The surface we were looking at belonged to a DUF952 domain-containing protein from Branchiibius. It ran across several strands and took in the helices and loops beside them, with a mixture of charged, polar and nonpolar side chains.

The target's sequence was: MLIYKILRPAEWDQWQTESLFEGTPLDQQDGYVHCSTREQVPGTIDRFFAGETNLVIVTLDTDEFGDHVKWEDDFPHIYAALSLEDVVEASPYDEQTFSTP

The starting design, a helical minibinder of 88 residues, was: SALIRQIISLIIQIIRLKIQIVFLKQKLAEQEAEEEASGGKLTEKERRARKRDQRKLAVAKELIGEKIERIQQLIQLIRANPAAALSQ

Folding the sequences together gives this model.
Amino acid sequence: MLIYKILRPAEWDQWQTESLFEGTPLDQQDGYVHCSTREQVPGTIDRFFAGETNLVIVTLDTDEFGDHVKWEDDFPHIYAALSLEDVVEASPYDEQTFSTP
Amino acid sequence: SALIRQIISLIIQIIRLKIQIVFLKQKLAEQEAEEEASGGKLTEKERRARKRDQRKLAVAKELIGEKIERIQQLIQLIRANPAAALSQ
Repeated sequence: MLIYKILRPAEWDQWQTESLFEGTPLDQQDGYVHCSTREQVPGTIDRFFAGETNLVIVTLDTDEFGDHVKWEDDFPHIYAALSLEDVVEASPYDEQTFSTP
Repeated sequence: SALIRQIISLIIQIIRLKIQIVFLKQKLAEQEAEEEASGGKLTEKERRARKRDQRKLAVAKELIGEKIERIQQLIQLIRANPAAALSQ
């Protein structure tokens, strides 16, 4: 199943530089990587990224993480650090792309 | 216009996915050659890595199909109302 991490440009640049993603500061505080389903992405952006531009959507596959993916309050959480090999795709966020089923 | 920029972005994304597919096919071919050289034996780590790469290849192909469908939808929006679609 595909799930999505929403990153600011600097966060995506840092991941590419370091090759390892241990989470944003919020993820590290909570102890897991916050992700969204496709349907949840617009709502997450409206709540936590309102008015921000140049956001990057990192596509991930839950099958690669096994039991490290937990569904809590209907949101997918990854209890592991990520590598660039875990990335299916990184693409610019486009509101119209995610408004279509 | 916003719709035209979106189409261009989707085309670029498709190109990146096609490049990724070429890389994955080369990586899988190298893994197959190494398996043959080792008498057909893979470690569990190597087996998992091959399965991951095979799945990434399949998902990349699926994503390309979805993006092509999205481009087709955007083209139909432009054709249906070109003055409004191109004015942004």

None of these binders was ever made or assayed, so every structure and every effect on binding is a prediction. Each candidate was built on the best design so far, which I'll call the parent, and mutations always refer to binder residues. At the outset, the model could not place the binder on the target with any confidence.

When L3->A + R70->M was introduced, the predicted complex was about as stable as before. These mutations shortened a leucine in the binder's first helix and removed a charge from its second. Neither version settled into a reliable position, so there were no contacts to compare, and the starting design remained the parent.

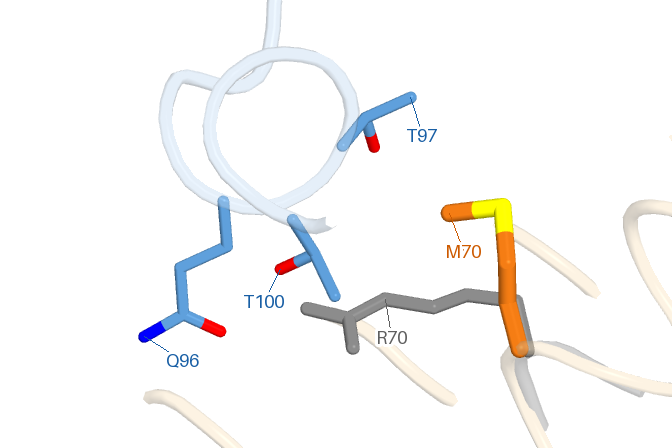
The binder's R70->M near target Q96, T97 and T100, with the old side chain in gray, the new one in orange and target residues in blue. The close-ups each come from a single predicted structure, whose polar contacts are dashed; some don't hold up in repeat predictions, and the text doesn't count them.

The model suggested that V59->I left affinity for the target far higher than before. With valine at this second-helix position, the binder had no dependable placement. With isoleucine it had one, and I59 rested against target L2, D61 and V88, all on strands. Isoleucine is just one carbon larger, and my inference is that the extra reach filled out a largely nonpolar contact well enough to seat the helix. This candidate became the parent.

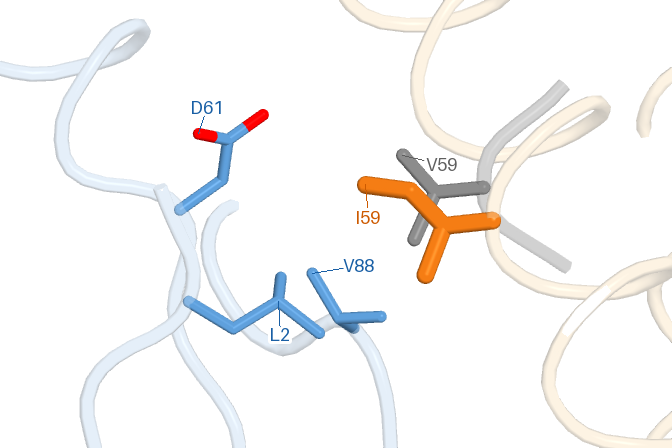
The binder's V59->I with target L2, D61 and V88.

Judged against that parent, A84->L conferred essentially no change in predicted binding. The position lay in the binder's third helix, where neither alanine nor leucine kept any contact with the target. The added bulk apparently had nothing to meet, and the mutation was dropped.

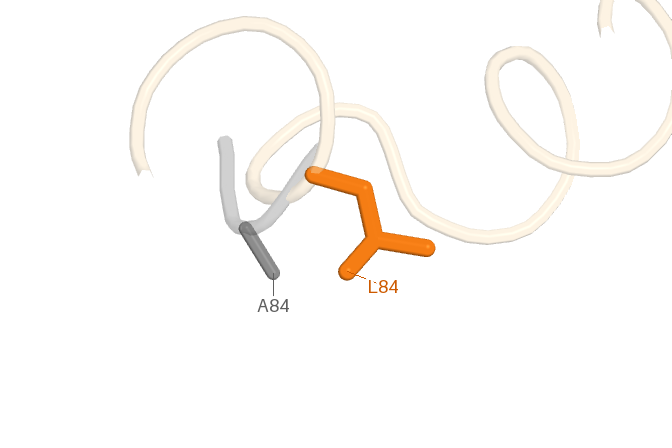
The binder's A84->L, with the old binder laid onto the new pose and no target residue near enough to draw.

Where R55->Q + R70->I was made, the binder's computed affinity fell sharply. In the parent's second helix, R55 formed salt bridges with target D61 and D63 and also lay against D63, while R70 touched target Q96 and hydrogen-bonded to it. Glutamine cannot supply a positive charge, and isoleucine cannot make a side-chain hydrogen bond. The candidate lost its defined position on the target. Either mutation could have been responsible, and we kept the parent.

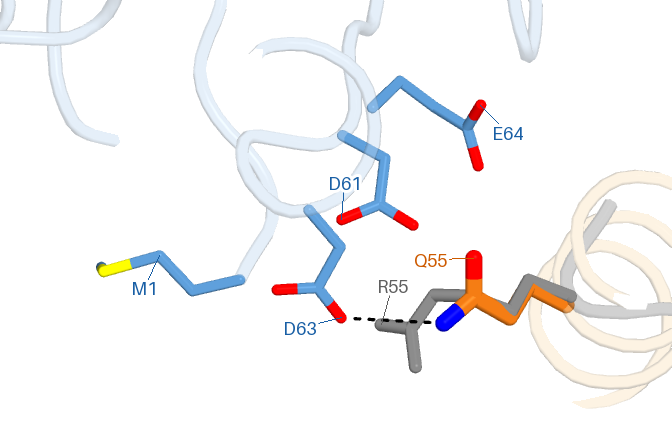
The binder's R55->Q with target M1, D61, D63 and E64.

When R52->V + L74->F was introduced, the modelled complex was much weaker. The binder's R52, also in the second helix, had stretched along target E64 and E85 and formed a salt bridge with E85, whereas L74 had only grazed target Q96. After the change, the model could no longer place the binder reliably. Short, uncharged valine seemed a poor partner for two glutamates, but the bulkier phenylalanine might also have interfered. Neither was retained.

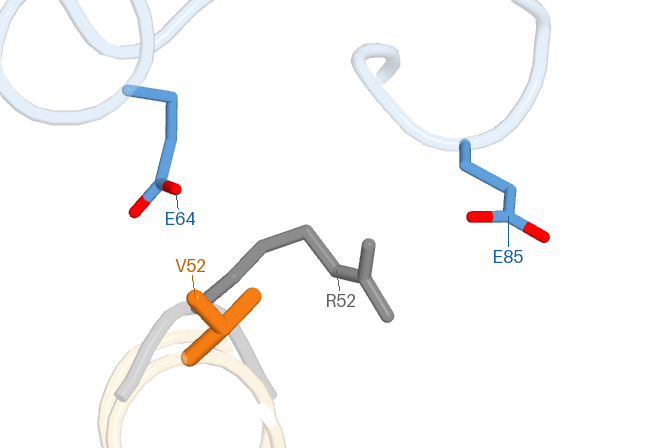
The binder's R52->V with target E64 and E85.

The model suggested that I11->T + I14->V raised affinity for the target. Both mutations trimmed isoleucines in the first helix, and the threonine added a hydroxyl group. Neither position had a lasting contact with the target before or after, so the contacts did not explain the gain. The pair went forward together as the new parent.

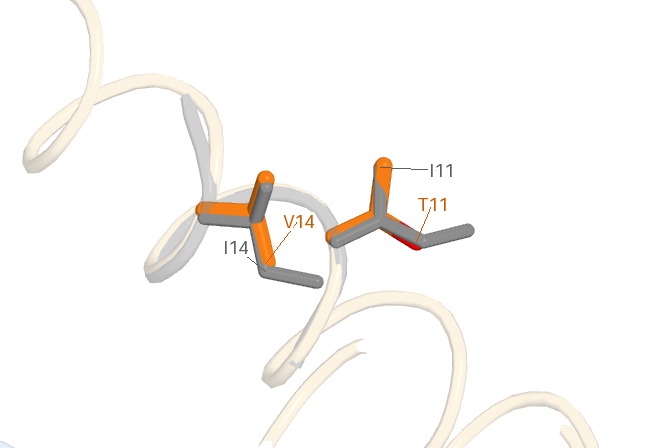
The binder's I11->T + I14->V, with no target residue near enough to draw.

Compared with the parent, R16->Q made no real difference to predicted binding. This first-helix arginine had no persistent partner on the target, and the glutamine merely brushed target A90. So here was an arginine whose charge seemed dispensable, though replacing it offered no advantage, and R16 stayed.

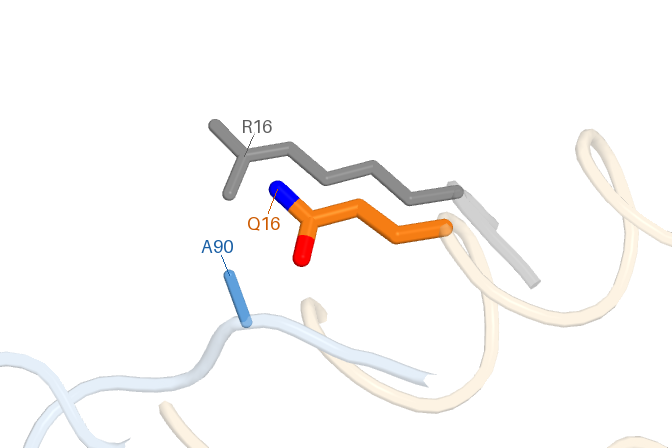
The binder's R16->Q with target A90.

With K45->E + R50->F, the binder's expected affinity climbed. In the second helix, one positive charge was reversed and another gave way to an aromatic ring. Neither the old nor the new side chains held a contact with the target, which left the cause unexplained and the credit undivided. Both mutations were carried forward.

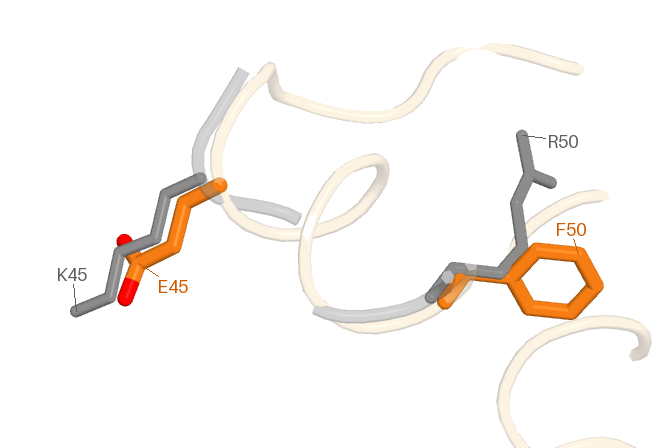
The binder's K45->E + R50->F, with no target residue close enough to show.

When R70->L + Q88->N was introduced, the predicted complex was tighter. The binder's R70 gave up its hydrogen bond to target Q96, and the leucine made only a glancing contact with target T97. The binder's residue 88, in the loop at its very end, stayed clear of the target in both forms. I can't say which mutation helped, but the hydrogen bond from R70 was evidently expendable here. That cast more suspicion on R55->Q in the earlier R55->Q + R70->I candidate, although isoleucine and leucine need not behave alike in a helix. This pair joined the parent.

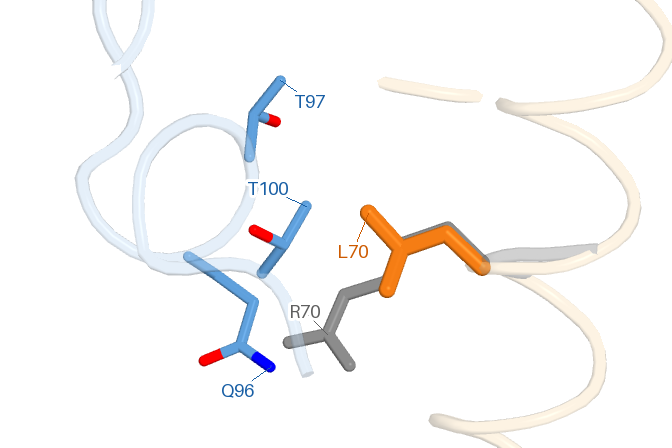
The binder's R70->L with target Q96, T97 and T100.

The model suggested that Q20->M + R55->L left affinity far lower than before. In the parent, the binder's Q20 reached from the first helix to hydrogen-bond with the backbone of target V88. Its R55 now formed salt bridges with target D61 and E64 while lying against D63. Two nonpolar replacements could not reproduce those polar interactions, and the binder no longer had a trustworthy placement. Both candidates lacking R55 had thus fared badly, which pointed to a need for positive charge there, though each carried a second mutation. The parent stood.

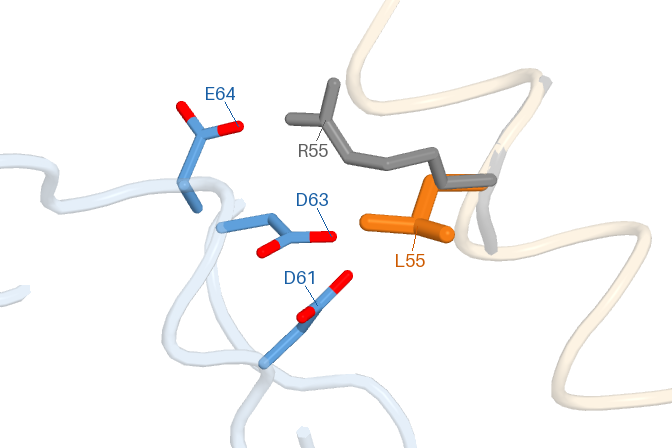
The binder's R55->L with target D61, D63 and E64, the variant laid onto the earlier design's pose.

Judged against the parent, A2->R conferred improved binding in the prediction. The alanine, at the start of the first helix, had made no sustained contact. Arginine reached target Q96, lay against it and formed a hydrogen bond, and the binder's Q6 also gained a contact with target T97. The long side chain, with hydrogen-bond donors at its tip, plausibly helped secure this end of the helix. This single mutation was adopted.

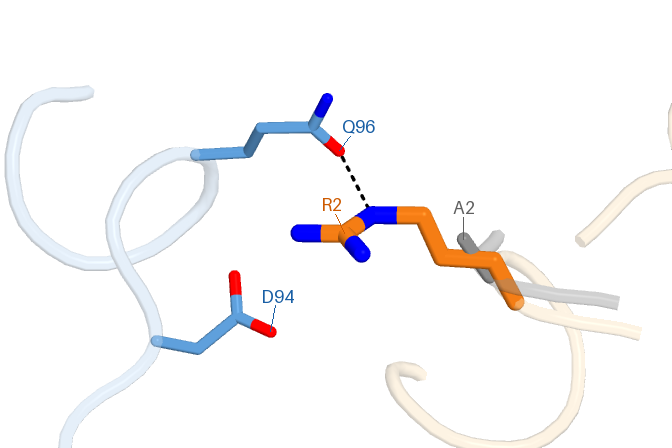
The binder's A2->R with target D94 and Q96.

Where R52->Y was made, computed affinity dropped steeply. The arginine had still been lying along target E64 and E85, with its salt bridge to E85, and with tyrosine the model lost confidence in where the binder sat. This time no second mutation clouded the comparison. Tyrosine is large and can hydrogen-bond, but it is neutral and less flexible. Taken with the valine candidate, this suggested that the site called for a long, positively charged side chain. We kept R52.

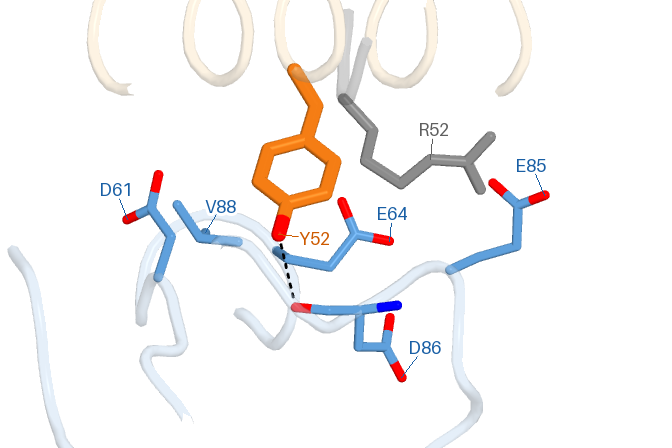
The binder's R52->Y with target D61, E64, E85, D86 and V88.

When I4->V was introduced, the modelled complex was practically no different. The mutation removed one carbon from a first-helix side chain that had no regular contact with the target in either form. A difference of that size had mattered greatly at binder position 59, presumably because that residue sat in the interface. The parent was unchanged.

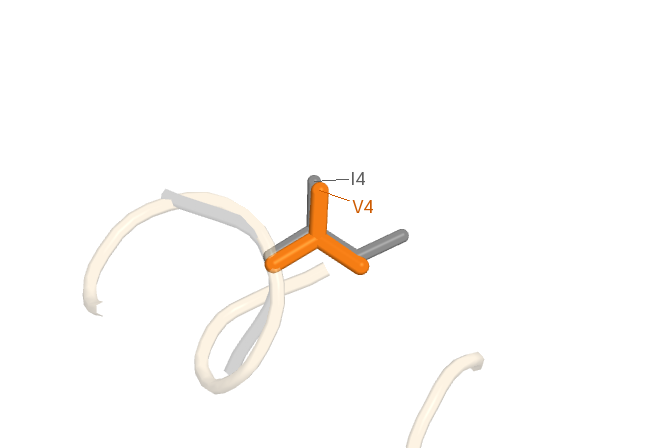
The binder's I4->V, with no target residue near enough to draw.

The model suggested that F23->L + E46->Q left affinity roughly where it was. The first helix lost an aromatic ring and the second lost a negative charge, but neither position engaged the target before or after. The pair was not taken up.

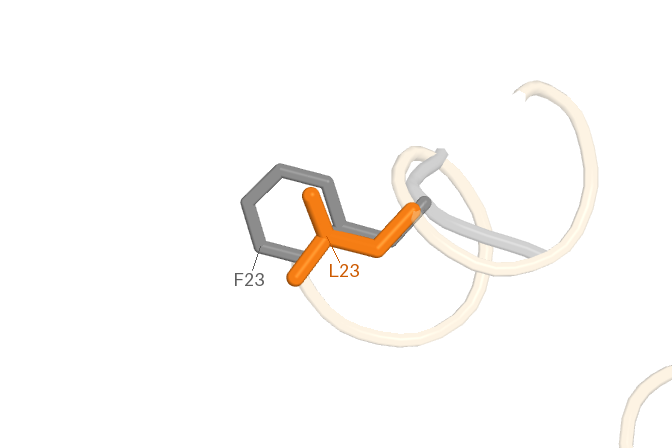
The binder's F23->L, with no target residue close enough to show.

Set against the parent, Q26->A conferred no appreciable change in expected binding. Alanine is generally comfortable in a helix, and this first-helix glutamine had no stable target contact to lose. The alanine made none either, and Q26 remained.

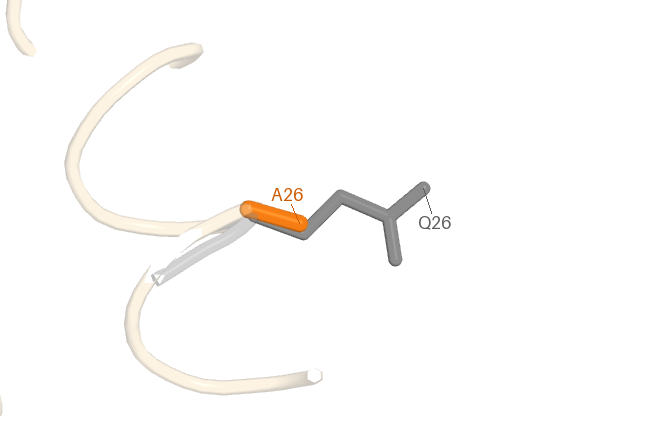
The binder's Q26->A, with no target residue near enough to draw.

Where S87->N was made, the binder's predicted affinity was preserved. This exchanged one small polar residue for another in the binder's terminal loop, with neither holding on to the target. The parent stayed as it was.

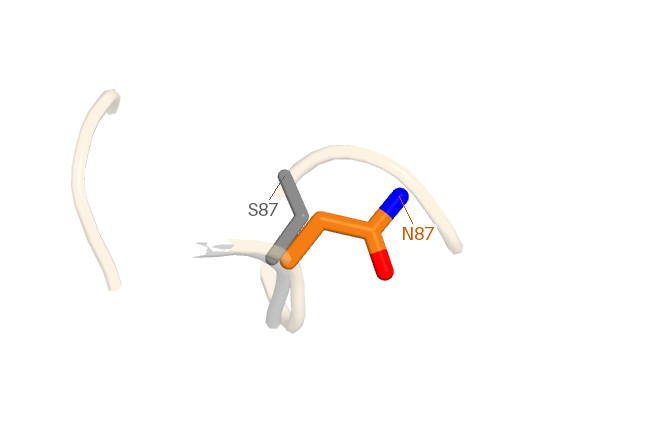
The binder's S87->N, with no target residue close enough to show.

The best design overall was therefore the one carrying A2->R + I11->T + I14->V + K45->E + R50->F + V59->I + R70->L + Q88->N. Its predicted binding was far better than the starting design's, and the model was confident of its interface.

Its sequence was: SRLIRQIISLTIQVIRLKIQIVFLKQKLAEQEAEEEASGGKLTEEERRAFKRDQRKLAIAKELIGEKIELIQQLIQLIRANPAAALSN

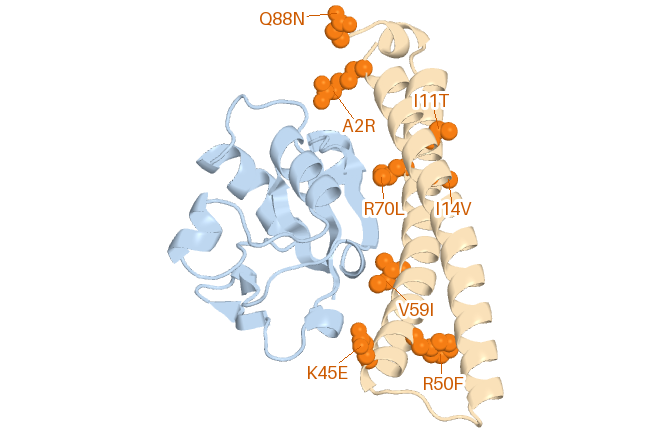
The whole final complex, with the target in pale blue, the binder in pale orange and side chains that differ from the start as orange spheres.

So what did this target want from a binder? The predictions favored, first, a snugly fitting nonpolar side chain against target L2, D61 and V88, where isoleucine at binder position 59 did far better than valine. Around it they favored long, positive side chains facing the target's acids: binder R52 at E64 and E85, and binder R55 at D61, D63 and E64. The binder's R48 added a salt bridge to target E64, K27 to E85 and K67 to E89, while its K56 hydrogen-bonded to the backbone of target E85 and V87, although those four were never varied.

Along the first helix, the predictions favored polar side chains with reach. Binder R2 hydrogen-bonded to target Q96, binder Q6 to target D94 and Q96, and binder Q20 to the backbone of target V88, with only R2 examined on its own. The binder's Q13 rested against target S91 and P92, its L17 and L63 against E89, and its L70 against T100.

What the predictions disfavored was trading R52 for a neutral residue and, less certainly, stripping the charge from R55 or the hydrogen bond from Q20. The binder's D53 also sat close to the like charge of target E85, a possible liability that no candidate probed. Away from the interface, most mutations changed little, and the contacts could not account for those that helped. Positive charge was favored where it met a partner on the target, and could be spared where it did not.